# Sequence changes in a minibinder against a GNAT family N-acetyltransferase

The target was a GNAT family N-acetyltransferase, or possibly one domain of it; enzymes of this family transfer acetyl groups from acetyl-coenzyme A. The binder was a 74-residue minibinder. All structures and binding outcomes reported here were computed, not measured.

Target sequence: MDEELAAVLEPVLRDLRATCAVRPVVREERDDTIGELVMLYEPDGSGVGLVPRFGGSAAERTADFADQAQDWAVEALCAELRPAVWPECPDHPDSHPLAAGVVRGVAVWSCPRSRRVAARVGELGGPVMS

Starting binder sequence: PRYFVLRLRPKGGSRAAARAALREALDALRAWAPRFSERTVERLLRKLERVEDRFERGGDYGRATYFRVPLDDD

The predicted pose of the binder on its target:
């Protein structure tokens, strides 16, 4: 695995493991058309490919992966007949998910309604584990 | 099992390229739709709607998207 890719992606995977009711099977794969990607699979074999963004800072790349992982999580929750909202917004838990973005060079989850930063990507549900 | 892959790869960073890639993905879905259950078609359409929303609200017209589903043989 590319160490740079792993560093950018790990915060996103940590947030899924820590806070999402569904867990993906994660596999690095290569598509002849798209190139390198990281597959998030559901138990039925369907999945979403996280496609690396060309260029940008590490924070922008992490926020981009977080946005793509959210697409997977919403579908996986829906398939499990759960509220298809991940990550939960702490201020509006029944309403909308948090949105991934970059604020002052840091990848964060923010409330799309108030724009308040809820957590850094990688820190949902508590401090970063060692 | 065999898989259908819904692949969306804009040929550039323009809105026109993103719309063209979306049209290609819709055409592929239409060609394959008779092989899927209604639930699977609805699921794939929902994924494409989210992609379109990301283009229109987020402006990231060059983003590639990759969805895989198993083929239904029955």

The starting design was modelled against an acidic, mixed surface of the target. Its second strand ran beside a target strand, with Y66 and R68 forming backbone-to-backbone hydrogen bonds with target G49 and G47. The Y66 side chain packed on target D31, L37, M39 and G49, and R68 reached target E29 and Y41. The second helix supplied a row of basic residues: R43, R46, R50 and R54 formed salt bridges with target acids among E42, D44, D67, D71 and E75, while K47 packed on E75. On the first strand and the loop after it, R7 paired with target D31, and both R7 and R9 packed on T33 and I34. At the edges, binder P70 packed on target G45 and S46, and binder D60 lay close to target D64, a residue of like charge.

## 1. P70K

Variant P70K gave a predicted affinity gain and became the parent sequence. P70, on the second strand, had packed on target G45 and S46. K70 packed on target D44 instead, and its backbone hydrogen-bonded to S46. A positive side chain beside an acidic residue probably suited this edge better than an uncharged proline. Elsewhere, binder Y3 gained a hydrogen bond to the backbone of D44, while R68 lost its hydrogen bond to Y41.

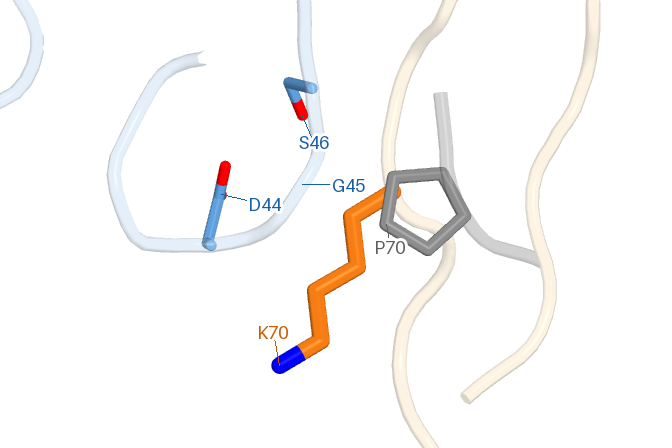
Close-up of P70K, with the old side chain in gray, the new one in orange and target residues D44, G45 and S46 in blue. Here and below, any dashes link polar atoms that lie close in one sampled model; the description keeps to bonds found in a majority of the models.

## 2. Y66V + R68H + K70R

Against the target, the Y66V + R68H + K70R variant was predicted to perform far worse than the parent sequence, which was retained. All three replacements fell on the second strand. In the parent, Y66 packed on target D31, L37, M39 and G49, R68 packed on Y41 and hydrogen-bonded to the backbone of G45, and K70 packed on D44. The model could not place the variant reliably, so its new contacts could not be read. Valine is smaller than tyrosine and not aromatic, which may have weakened the packing, but the three effects could not be separated.

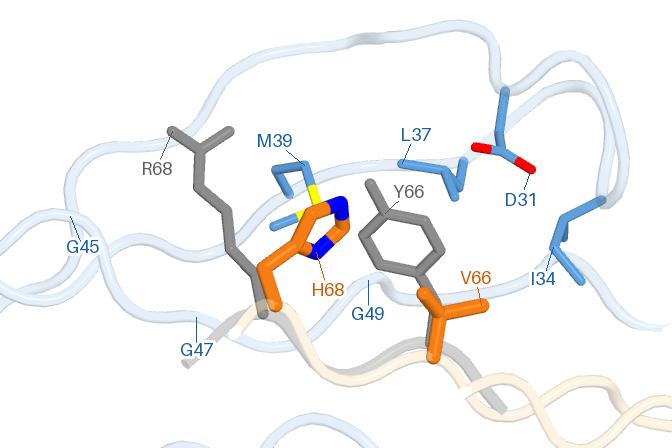
Close-up of Y66V and R68H, with the variant laid onto the earlier design's pose, near target D31, I34, L37, M39, G45, G47 and G49.

## 3. Y66E

Upon Y66E, the complex with the target was predicted to form far less readily, and the parent sequence was kept. This single replacement put an acid where an aromatic ring had packed on target D31, L37, M39 and G49. E66 still packed on I34 and L37 and kept its backbone pairing with G49, but it lay close to D31, which is also negative. Repulsion between the two acids, together with a charge set against a largely nonpolar patch, was the likely cause. A new salt bridge from binder R68 to target E29 did not compensate.

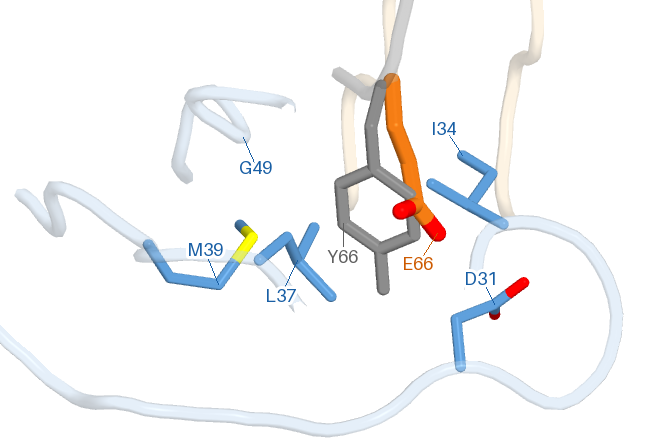
Close-up of Y66E beside target D31, I34, L37, M39 and G49.

## 4. R9K + R63Q + F67V

Variant R9K + R63Q + F67V gave a predicted affinity gain and became the new parent sequence. R9, in the loop after the first strand, had packed on target T33 and I34; K9 packed on I34 only. R63, in the loop before the second strand, had formed salt bridges with D64 and D67, whereas Q63 made only slight contact with V51, R53, D64 and Q68. F67 had packed on V48, and V67 merely grazed G47.

The replaced positions therefore lost contacts, and these losses do not explain the gain. Elsewhere, R43 packed on E75, Y66 reached I34, and R68 regained its hydrogen bond to Y41. These shifts may have contributed, but no single replacement could be credited.

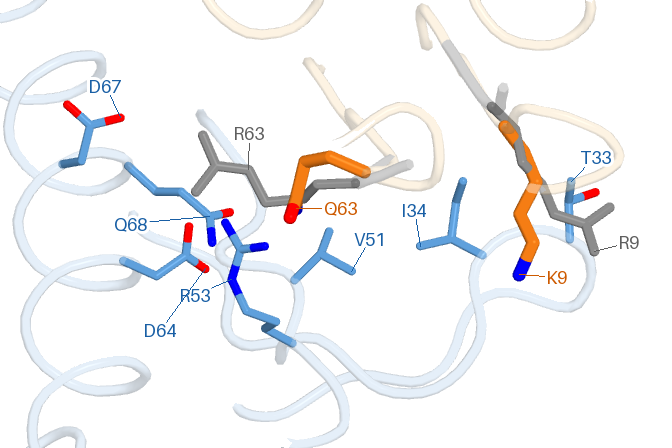
Close-up of R9K and R63Q near target T33, I34, V51, R53, D64, D67 and Q68.

## 5. A64G + Y66V + K70H

Against the target, the A64G + Y66V + K70H variant was predicted to perform on par with the parent sequence, which was not replaced. A64 had packed on target I34, and G64 scarcely reached it. V66 kept L37, M39 and the backbone pairing with G49 but lost the side-chain packing on D31, I34 and G49. H70 retained both the packing on D44 and the backbone hydrogen bond to S46.

Binder R43 gained a salt bridge with D44 and a hydrogen bond to S46, while K47 lost its salt bridge with D71. Gains and losses may have offset one another. Valine at 66 was evidently tolerable in this combination, though its separate effect remained unknown.

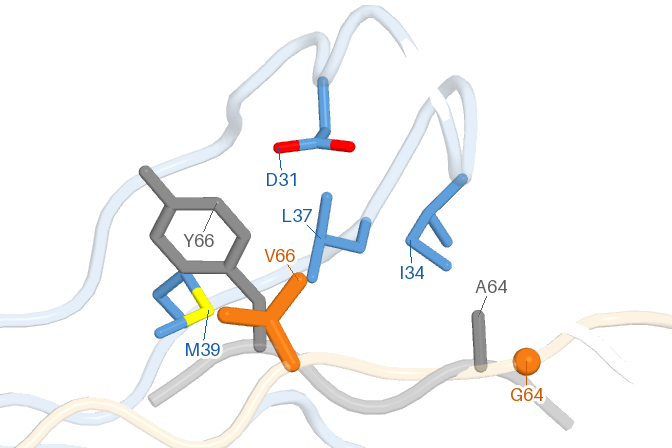
Close-up of A64G and Y66V, with the old binder laid onto the new pose, near target D31, I34, L37 and M39.

## 6. R7A + Y66R + R68F

Upon R7A + Y66R + R68F, the complex with the target was predicted to form far less readily, and the parent sequence stood. R7 had formed a salt bridge with target D31 and packed on it and T33. Y66 had covered D31, I34, L37, M39 and G49, and R68 had hydrogen-bonded to Y41 and to the backbone of G45. No dependable placement was obtained for the variant. Losing the charge at 7 and exchanging aromatic and basic side chains at 66 and 68 plausibly disrupted the strand region, but the contributions could not be divided.

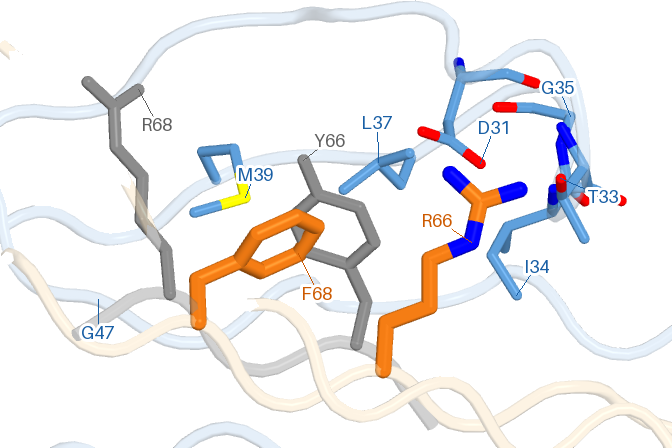
Close-up of Y66R and R68F, with the variant laid onto the earlier design's pose, near target D31, T33, I34, G35, L37, M39 and G47.

## 7. K47M + R54K + Q63T

Variant K47M + R54K + Q63T gave a large predicted affinity loss and was not carried forward. On the second helix, K47 had formed a salt bridge with target D71, and R54 had bridged D67 and D71. Q63 had made only slight contacts. In the variant the binder shifted, and none of the three new side chains held a steady contact with the target.

Methionine could not replace the charge of K47. K54 remained positive, so charge at that position alone did not secure the pose. Binder Y3 and R7 also lost contacts with D44, G45 and D31, consistent with a displacement of the whole binder.

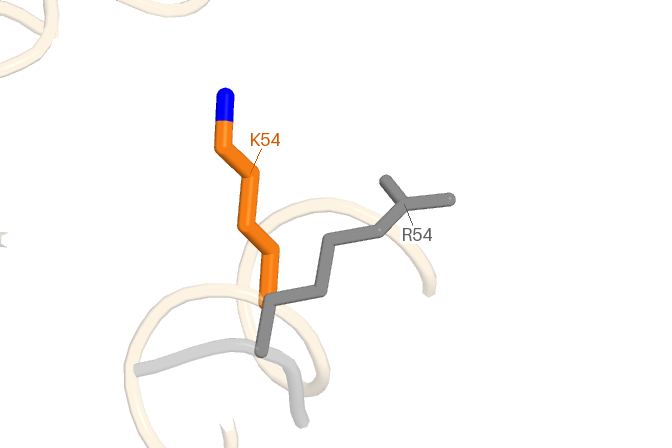
Close-up of R54K, with the old binder laid onto the new pose and no target residue close enough to be drawn.

## 8. D60G

Against the target, the D60G variant was predicted to perform far worse than the parent sequence, which was retained. D60, in the loop after the second helix, had formed a salt bridge with target R53. Glycine removed the entire side chain, and with it any means of engaging R53 there. That loss probably contributed, but the model gave no reliable placement, and one missing contact does not fully account for so large a drop.

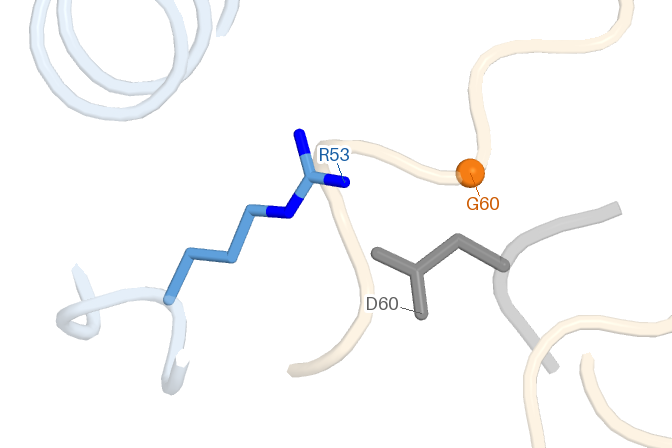
Close-up of D60G beside target R53.

## 9. K9M + R46H + Q63Y

Upon K9M + R46H + Q63Y, the complex with the target was predicted to form less readily, and the parent sequence was kept. M9 still packed on target I34, as K9 had. On the second helix, R46 had formed a salt bridge with E75, which H46 hardly met. Y63 packed on Q68, a firmer contact than Q63 had made.

Binder R43 gained a salt bridge with E75, but A64 and Y66 both lost their packing on I34. The weaker positive character of histidine may have been one factor, though the combination left its share uncertain.

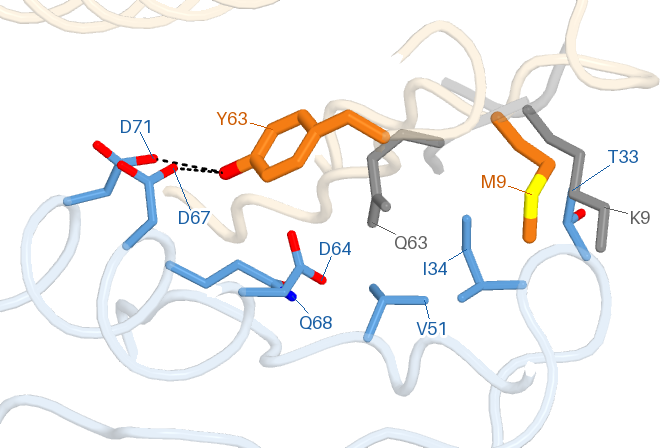
Close-up of K9M and Q63Y near target T33, I34, V51, D64, D67, Q68 and D71.

## 10. R43N + K47R + D60Y

Variant R43N + K47R + D60Y gave a large predicted affinity loss, leaving the parent sequence unchanged. R43 had formed a salt bridge with target E42 and packed on E75, K47 had bridged D71, and D60 had bridged R53. The variant could not be placed with confidence. Asparagine and tyrosine both removed charges that had been paired in the parent, which may have weakened the complex. K47R preserved the positive charge, and its own effect could not be judged.

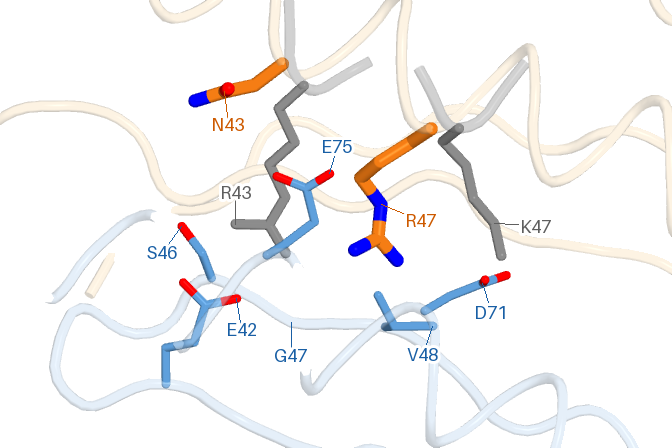
Close-up of R43N and K47R, with the variant laid onto the earlier design's pose, near target E42, S46, G47, V48, D71 and E75.

## 11. E38R + D60N + Y66F

Against the target, the E38R + D60N + Y66F variant was predicted to perform better than the parent sequence and replaced it. Residue 38, on the second helix, made no steady target contact before or after. N60 lost the salt bridge with target R53 and only brushed R53 and D64. F66 kept its packing on D31, L37, M39 and G49 and its backbone pairing with G49, losing only I34.

The aromatic ring at 66 thus appeared to matter more than its hydroxyl group. Binder K47 also packed on D71, and Q63 hydrogen-bonded to the backbone of V51. The gain belonged to the combination; it showed that a negative charge at 60 was not essential in this setting.

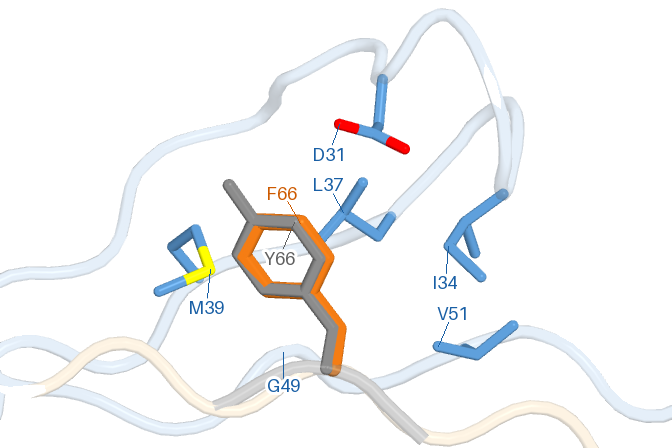
Close-up of Y66F near target D31, I34, L37, M39, G49 and V51.

## 12. Y3F + R50G + V67I

Upon Y3F + R50G + V67I, the complex with the target was predicted to form far less readily, and the parent sequence was retained. F3 still packed on target G45 but lost the hydrogen bond that Y3 had made to the backbone of D44. R50, on the second helix, had formed salt bridges with D71 and E75; G50 held no steady contact. I67 grazed G47 much as V67 had.

Binder K47 also lost its contacts with D71. Removing a basic side chain from an acidic patch was a likely contributor, although the three replacements were not tested separately.

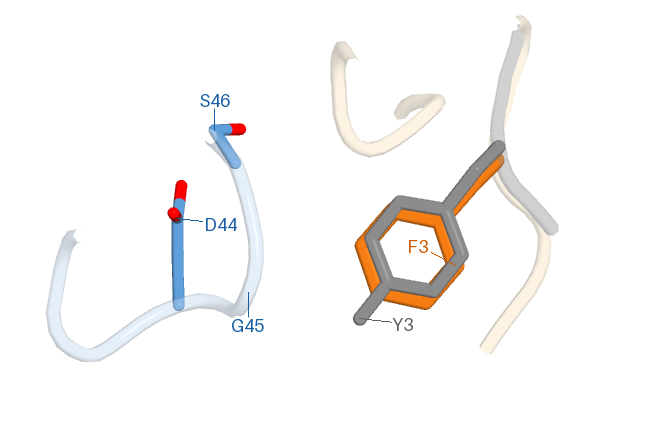
Close-up of Y3F near target D44, G45 and S46.

## 13. G13N + F55Y + L71V

Variant G13N + F55Y + L71V gave predicted affinity parity and was not carried forward. None of the three positions made a steady contact with the target before or after replacement. The unchanged prediction was consistent with their distance from the interface.

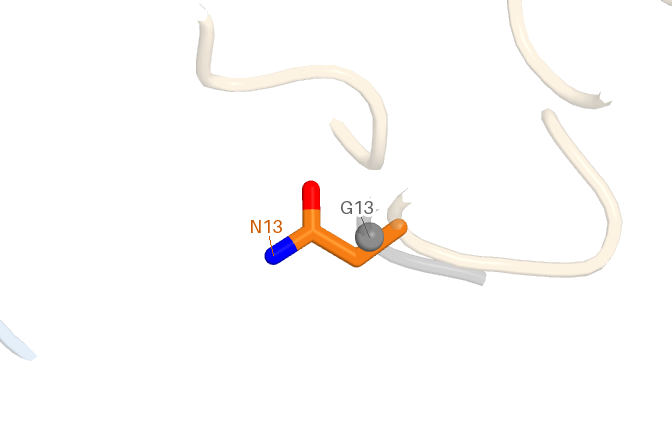
Close-up of G13N, with no target residue close enough to be drawn.

## 14. R68K

Against the target, the R68K variant was predicted to perform worse than the parent sequence, which was kept. R68 had hydrogen-bonded to target Y41 and to the backbone of G45. K68 kept the positive charge, the packing on Y41 and the backbone pairing with G47, and added packing on M39, but it lost both side-chain hydrogen bonds. Because this was a single replacement, the result suggests that arginine's hydrogen bonding, beyond its charge, was useful here. Y3 and K70 also lost contacts with D44.

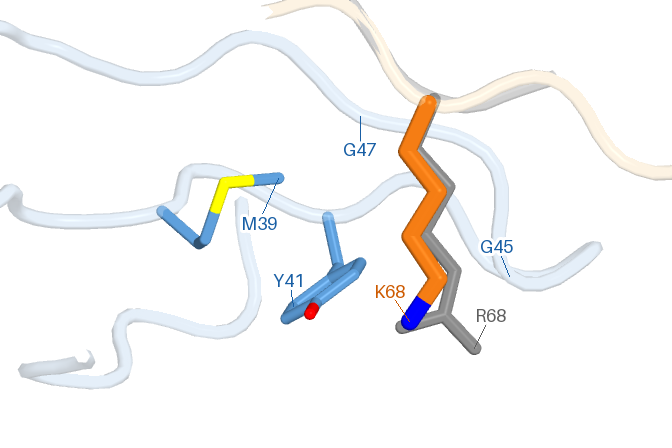
Close-up of R68K near target M39, Y41, G45 and G47.

## 15. R46E

Upon R46E, the complex with the target was predicted to form far less readily, and the parent sequence stood. R46 had formed a salt bridge with target E75. E46 reversed the charge and made no steady contact, and the binder shifted. Repulsion from the acidic surface was the likely reason. The disturbance spread along the helix: R43 lost its contacts with E42 and E75, and K47 lost its packing on D71.

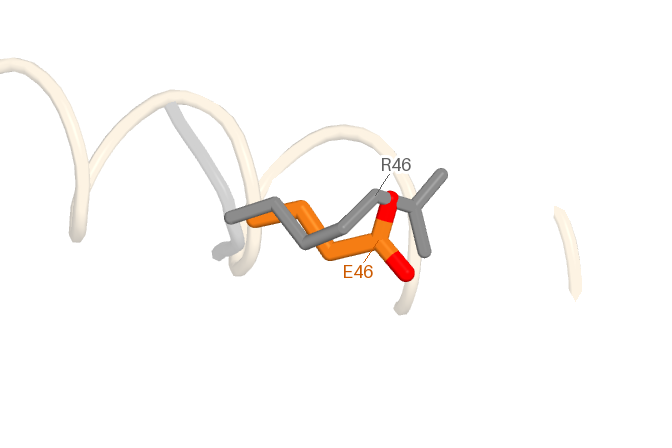
Close-up of R46E, with the old binder laid onto the new pose and no target residue close enough to be drawn.

## 16. R54N + N60R + R68E

Variant R54N + N60R + R68E gave a large predicted affinity loss and was not carried forward. R54 had formed salt bridges with target D67 and D71, N60 had only brushed R53 and D64, and R68 had hydrogen-bonded to Y41 and the backbone of G45. The variant had no trustworthy placement. Two basic residues were lost from the interface, one of them to an acid, which probably weakened the match to this acidic target. The effect of N60R remained unresolved.

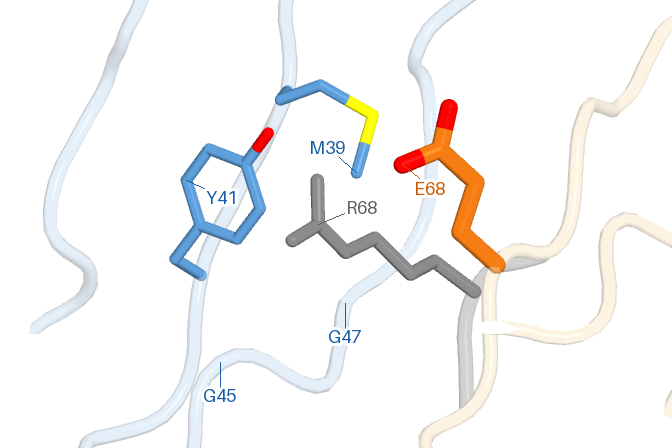
Close-up of R68E, with the variant laid onto the earlier design's pose, near target M39, Y41, G45 and G47.

## Final design

The best design was the parent sequence established by E38R + D60N + Y66F, which also carried P70K and R9K + R63Q + F67V. It was predicted to bind far better than the starting design.

Final binder sequence: PRYFVLRLKPKGGSRAAARAALREALDALRAWAPRFSRRTVERLLRKLERVEDRFERGGNYGQATFVRVKLDDD

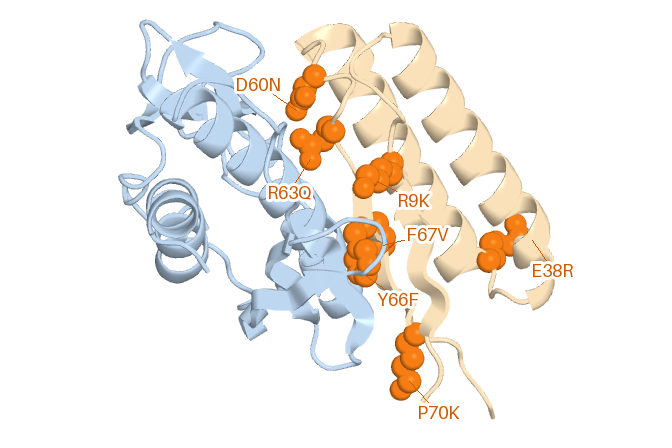
The whole final complex, with the target in pale blue, the binder in pale orange and the side chains that differ from the start shown as orange spheres.

## What this target wants from a binder

The predictions favor a basic second helix facing the target's acids. Arginine at 43, 46, 50 and 54 and lysine at 47 met E42, D67, D71 and E75. The clearest evidence was at 46, where a lone change to glutamate was strongly unfavorable. Losses at the other helix positions came only in combinations, so their individual weights remain uncertain.

On the second strand, position 66 favors an aromatic side chain over D31, L37 and M39. Phenylalanine served in the final design, and glutamate alone was strongly unfavorable. Valine appeared once in a neutral combination and once in a poor one, so it is not excluded. Position 68 favors arginine, which engaged Y41 and the backbone of G45; even lysine was predicted to be worse. At 70, lysine beside D44 improved on proline, and histidine was tolerated in a neutral combination.

The first strand appears to play a supporting role, with R7 paired to D31 and Y3 bound to the backbone of D44, though neither was tested alone. In the loops, lysine at 9 and glutamine at 63 were compatible with improvement. Position 60 calls for caution: glycine was strongly unfavorable, whereas asparagine was accepted within an improved combination.

Overall, the predictions favor keeping positive charge opposite the acidic patch and an aromatic residue over the nonpolar one, while avoiding acids at 46 and 66. Positions 13, 55 and 71, away from the interface, offered no predicted gain from the replacements tried.